User: The target is a bacterial histidine kinase, and the binder is a nanobody, each numbered sequentially along the chain shown.

Target: MNSKILLVDDEPNVISALARSLFDEPYEILSELSGEMALETLRETPVKVVVSDEKMARMSGSEFLSQVRELYPHTVRIMLTGHATLDAAMRAVNEGEIYRFFSKPWDDTVLKFAIRSAIEKFDLEEENRRLLATLRQQSLEIKVLEKRYPGITRVEKDDRGALVLPDISDVDLHAMLTECDSEAVS

Starting binder: EVQVVESGGGLVQPGGSLRLSCAASGFTFDSLFRYIAWYRQAPGNQHERVAIIFGDGITEYPDSVKGRFTISRDNAKNTGYLQMNSLKSEDTAVYYCARGDIGGRLGPEDFYWGQGTQVTVSS

All structures and effects on binding here are a prediction model's best guesses, not measured results. After F54D, how well does this binder bind?

Model: Probably less well than before. In the starting binder, Phe54 of CDR2 lies against the target's Arg20 and Phe23, and with aspartate there is no reliable placement of the binder. A short, charged side chain is likely a poor substitute for a ring covering that surface, even with an arginine nearby. Phe54 stays.

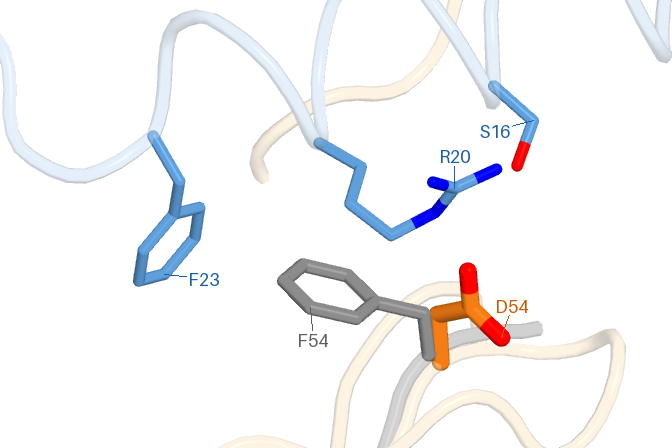
F54D laid onto the parent's pose near target Ser16, Arg20 and Phe23, with the old side chain gray, the new one orange and target residues blue. In every panel, a dashed line is a polar contact in that particular model; only those that persist from model to model count as bonds in the text.

User: So if I introduce I58V, does binding go down?

Model: No, it is predicted to hold steady. The binder's Ile58, also in CDR2, rests against target Arg20, and valine keeps that contact despite being a carbon smaller. With nothing gained, the parent sequence keeps isoleucine.

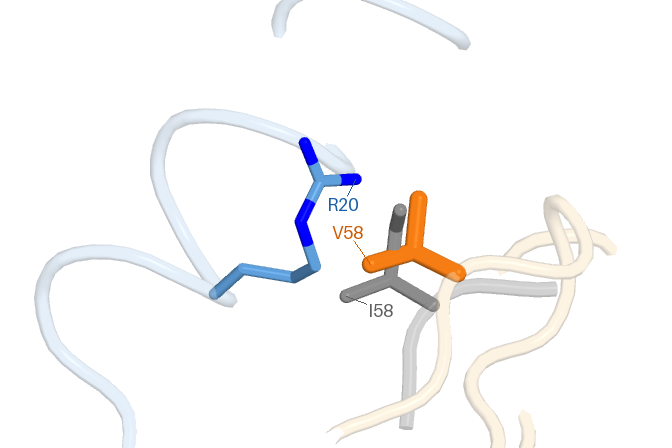
I58V beside target Arg20.

User: True or false: with D110S, the binder no longer binds as well as the parent sequence.

Model: True, it is predicted to bind less well. Asp110 in the binder's CDR3 sits near target Glu28, so removing a negative charge might seem helpful. Yet the serine mutant has no dependable docked position. The contacts don't explain this loss, and Asp110 is retained.

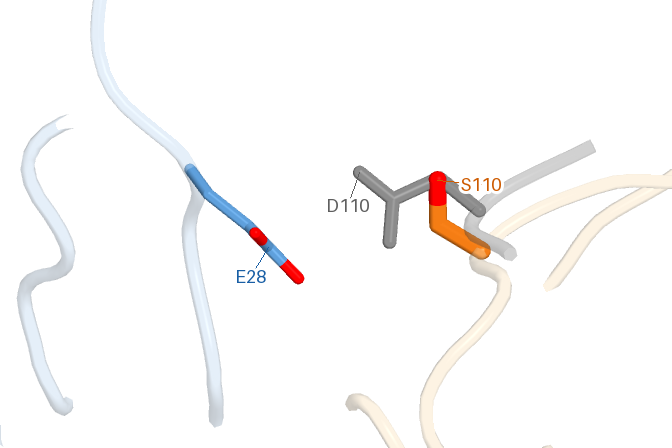
D110S laid onto the parent's pose near target Glu28.

User: Does L32I favour binding or disfavour it?

Model: It disfavours predicted binding. Leu32 in the binder's CDR1 nestles against target Pro12 and Asn13, and its backbone hydrogen-bonds to Ser16 of the same helix. With isoleucine, the binding arrangement becomes uncertain. Both side chains are hydrophobic and equal in size, so shape probably matters here. Leucine stays.

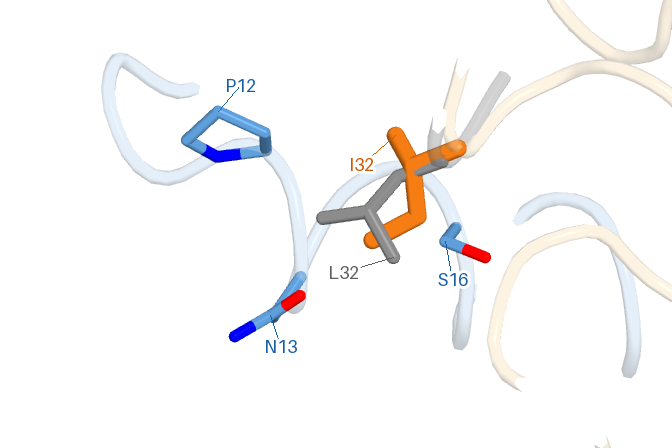
L32I with target Pro12, Asn13 and Ser16.

User: Does G103R make the binder stick better to the target?

Model: Yes, it improves predicted binding. The binder's Gly103, in CDR3, only grazes target Ser31, and arginine lightly reaches both Ile29 and Ser31. More happens next door: binder Gly104 gains a backbone-to-backbone hydrogen bond with target Ile29, while binder Arg105 and Leu106 settle against target Phe23 and Glu28, respectively. Replacing a flexible glycine may steady the loop along the target's strand. This mutant becomes the parent sequence.

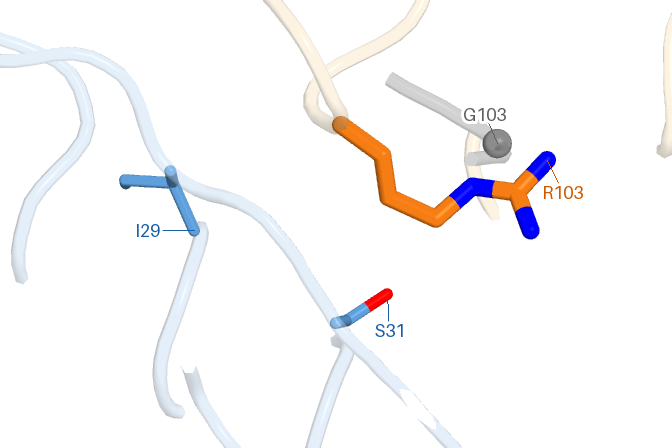
G103R near target Ile29 and Ser31, with the old binder laid onto the new pose.

User: Is complex formation favoured or disfavoured by R103Y?

Model: Strongly disfavoured, according to the prediction. The binder's Arg103 makes only light contact with target Ile29 and Ser31, but tyrosine leaves no convincing complex. A rigid ring may not fit where a flexible, charged chain does. Arg103 stays.

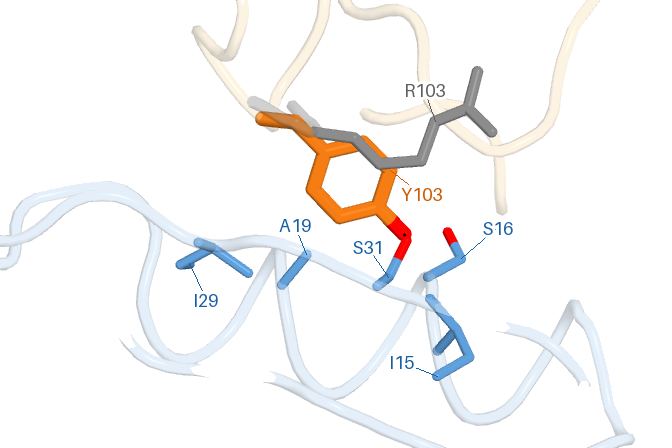
R103Y with target Ile15, Ser16, Ala19, Ile29 and Ser31.

User: After I58Y, how well does the binder bind?

Model: Probably about as well as before. Tyrosine leans on target Arg20, as isoleucine does. Elsewhere, binder Leu106 gains contact with target Pro26 and Tyr27, while binder Gly104 loses its hydrogen bond to target Ile29, changes that may offset each other. The mutation is not carried forward.

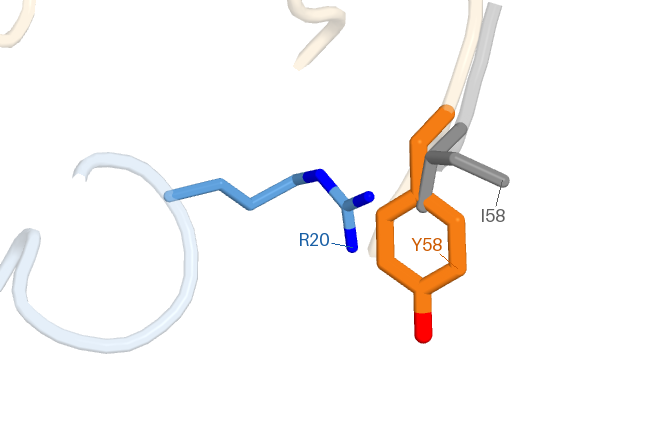
I58Y beside target Arg20.

User: If I introduce F54W, does binding go down?

Model: Yes, predicted binding drops sharply. The binder's Phe54 fits against target Arg20 and Phe23, whereas the tryptophan mutant cannot be placed with any certainty. Being aromatic is apparently not enough, and the larger ring system may crowd the site. Phenylalanine remains.

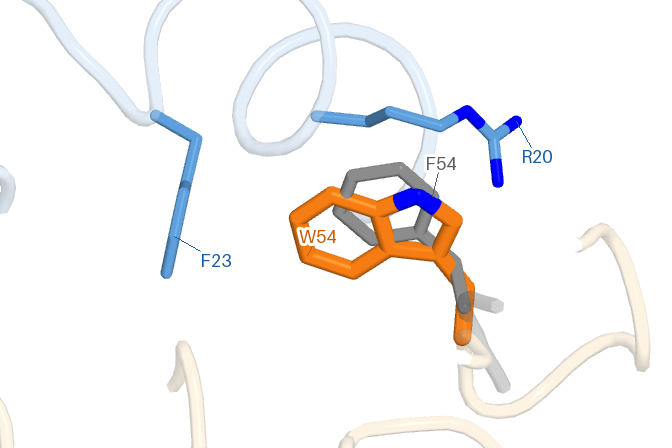
F54W with target Arg20 and Phe23.

User: True or false: with L106S, the binder no longer binds as well as the parent sequence.

Model: False; it is expected to bind better. Leu106 in the binder's CDR3 presses against target Glu28, while serine only brushes it. Less contact can be useful, and a polar hydroxyl plausibly suits this charged neighbourhood better than a purely hydrophobic side chain. The parent sequence now carries G103R/L106S.

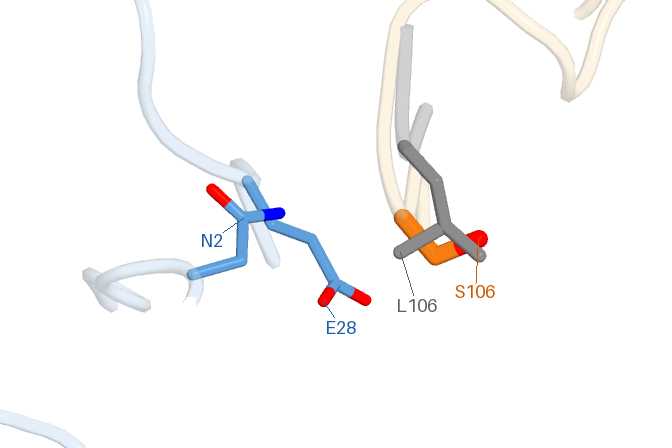
L106S near target Asn2 and Glu28.

User: Does S106Y favour binding or disfavour it?

Model: Neither, the prediction suggests. Tyrosine restores close contact with target Glu28 without any clear benefit. Since this large residue does about as well as serine, their shared hydroxyl seems a better explanation than size for the advantage over leucine. The binder keeps Ser106.

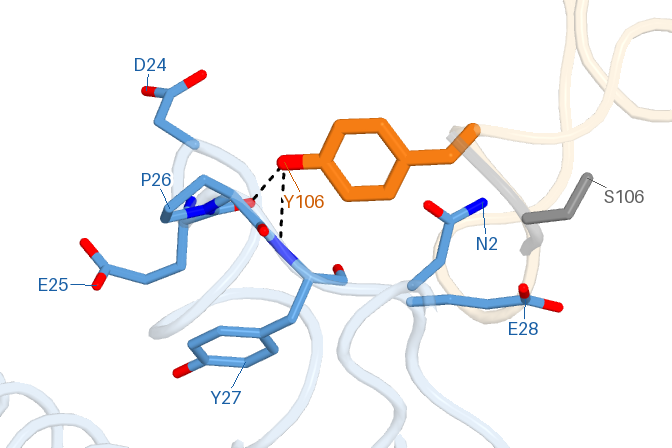
S106Y with target Asn2 and the stretch from Asp24 to Glu28.

User: Does R105V make the binder stick better?

Model: No, it makes predicted binding worse. Arg105 in the binder's CDR3 skims target Glu28, Ile29 and Leu30, and valine no longer reaches Leu30. Such faint contacts explain little, though arginine's length and positive charge may suit this acidic region. Arg105 stays.

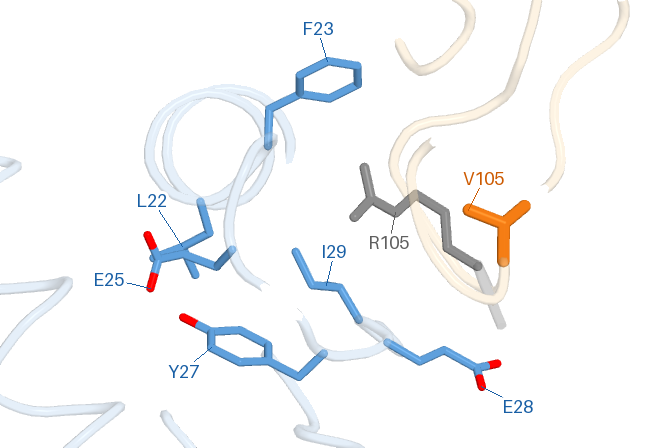
R105V with target Leu22, Phe23, Glu25, Tyr27, Glu28 and Ile29.

User: Is complex formation favoured or disfavoured by G104M?

Model: Disfavoured, as modelled. In this parent sequence, Gly104 lightly meets target Glu28 and Ile29, and methionine retains only the touch on Ile29. Binder Arg105 gains a hydrogen bond to the backbone of target Leu22, which suggests that the loop shifts to make room for a side chain. Glycine is kept.

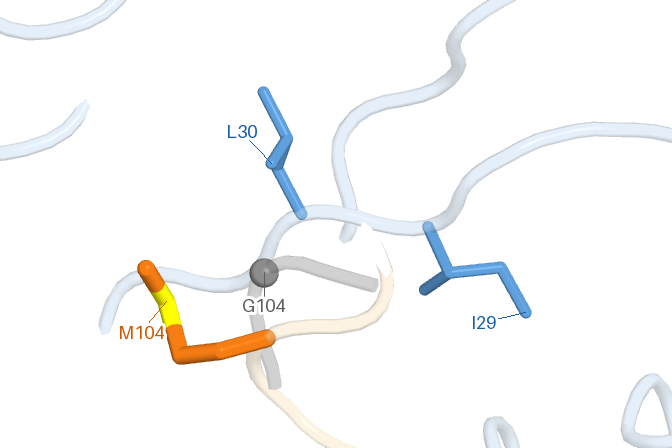
G104M near target Ile29 and Leu30.

User: After L32S, how well does the binder bind?

Model: Probably far less well than before. The binder's Leu32 covers target Pro12, Asn13 and Ser16, while serine manages only a glancing contact with Ser16. Together with L32I, this suggests that the helix needs both leucine's bulk and its shape. Leu32 remains.

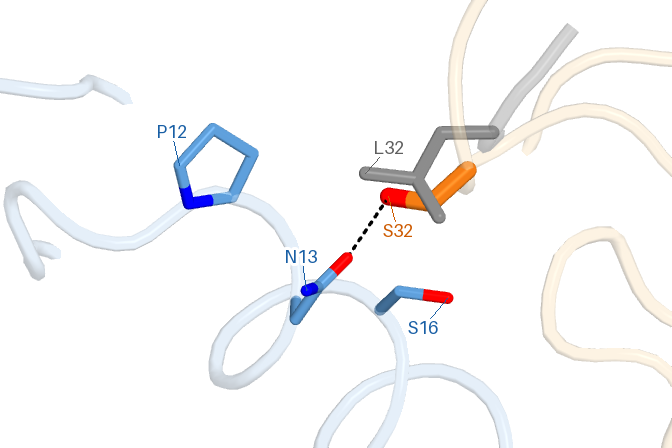
L32S with target Pro12, Asn13 and Ser16.

User: So if I introduce G104V, does binding go down?

Model: Yes, it drops in the prediction. Valine keeps glycine's faint contact with target Ile29 but loses that with Glu28. Binder Ile102 now meets target Arg20, and binder Arg105 lies against target Ile29 and hydrogen-bonds to the backbone of target Tyr27. These additions may come at the cost of a less comfortable loop shape. The parent sequence is unchanged.

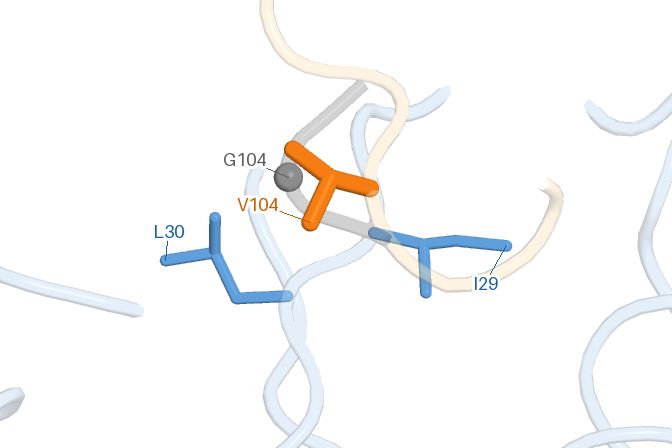
G104V near target Ile29 and Leu30.

User: True or false: with Y35F, the binder no longer binds as well as the parent sequence.

Model: False; it is predicted to bind better. At this CDR1 position, either ring sits against target Phe23, but with the hydroxyl gone, binder Phe111 also closes in on Phe23. The likely benefit is a snugger, more hydrophobic pocket around the target's ring. The parent sequence becomes Y35F/G103R/L106S.

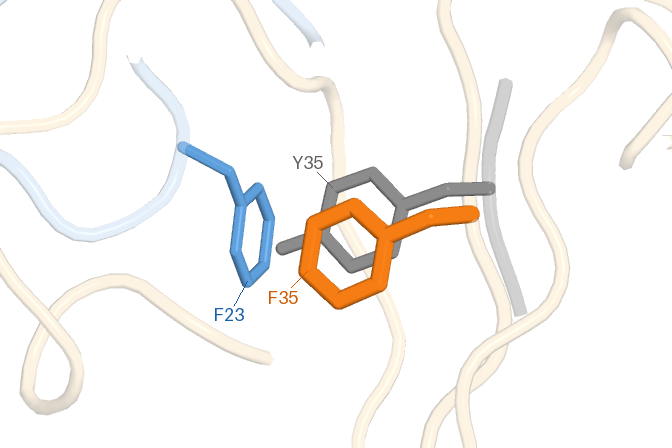
Y35F beside target Phe23.

User: In this parent sequence, does I58V favour binding or disfavour it?

Model: Neither; computed binding stays about the same. Both side chains again contact target Arg20, so isoleucine's extra carbon appears to matter little in either background. The binder keeps Ile58.

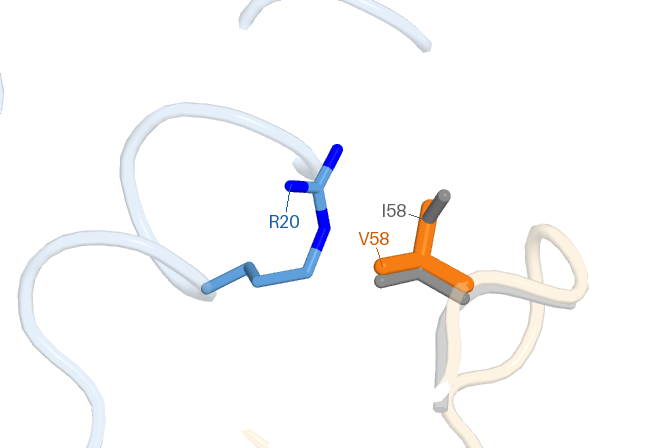
I58V next to target Arg20.

User: Does G104V make this version stick better?

Model: No, predicted binding gets worse. Here the binder's Gly104 makes a backbone-to-backbone hydrogen bond with target Ile29, whereas valine has no lasting contact with the target. Binder Phe111 also loses its hold on target Phe23. Glycine probably permits a close approach or backbone bend that valine and methionine hinder, and it stays.

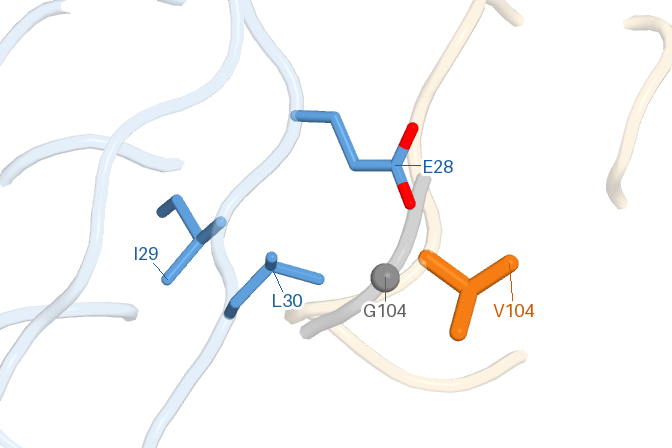
G104V with target Glu28, Ile29 and Leu30.

User: Is complex formation favoured or disfavoured by F54L?

Model: It is predicted to be strongly disfavoured. Swapping the ring that meets target Arg20 and Phe23 for leucine leaves the binder's position unresolved, so Phe54 is kept. Since aspartate and tryptophan also lose, the site seems to need a flat, hydrophobic ring of phenylalanine's size.

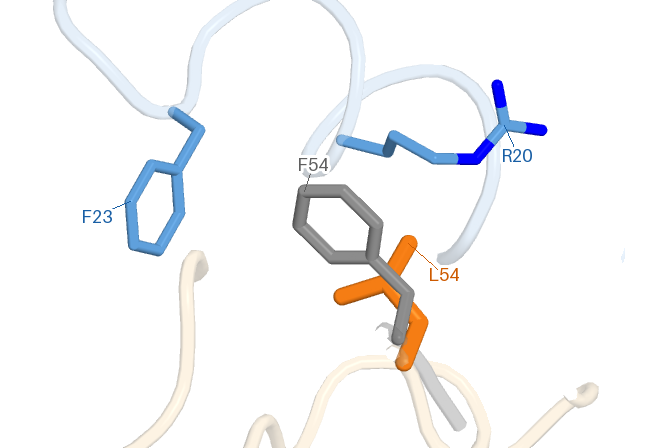
F54L laid onto the parent's pose near target Arg20 and Phe23.

User: Which design ranks best overall?

Model: The Y35F/G103R/L106S mutant, which has a confidently modelled interface and is predicted to bind far better than the starting binder.

Final binder: EVQVVESGGGLVQPGGSLRLSCAASGFTFDSLFRFIAWYRQAPGNQHERVAIIFGDGITEYPDSVKGRFTISRDNAKNTGYLQMNSLKSEDTAVYYCARGDIRGRSGPEDFYWGQGTQVTVSS

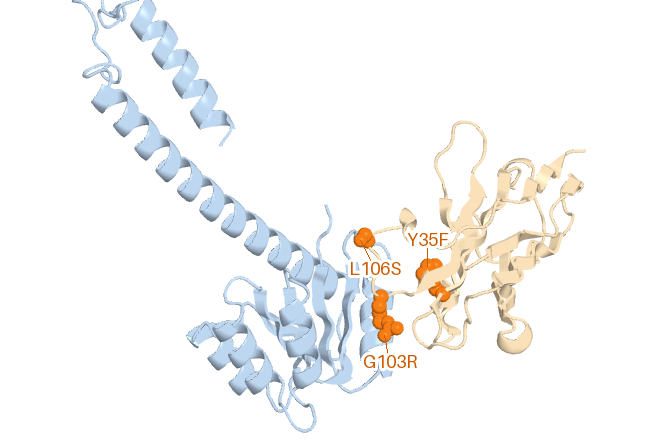
The whole final complex, with the target pale blue, the binder pale orange and side chains that differ from the start as orange spheres.

User: What does this target want from a binder?

Model: The predictions favour a largely hydrophobic enclosure for target Phe23, formed by binder Phe35, Ile52, Phe54, Ile102 and Phe111, together with Arg49 and Arg105. Phenylalanine is preferred over tyrosine at binder position 35, and over every replacement tried at 54. Salt bridges flank this pocket, from binder Arg49 to target Asp24 and from binder Asp56 to target Arg20, though no mutant tests them.

On the target's helix, binder Leu32 and Phe33 cover the area around Pro12, with leucine preferred at 32. Along the target's strand, the predictions favour arginine at binder position 103 and glycine at 104, which in the final complex hydrogen-bond to target Ser31 and Ile29, respectively. Binder Arg105 hydrogen-bonds to the backbone of target Phe23, and binder Ser106 to target Asn2, although tyrosine does about as well at 106. Binder position 58 is tolerant, accepting isoleucine, valine or tyrosine.

In the binder, the predictions argue against shrinking or reshaping Leu32, replacing Phe54, placing tyrosine at 103, adding bulk at 104, shortening Arg105 to valine, or trading Asp110 for serine merely because a like charge lies nearby.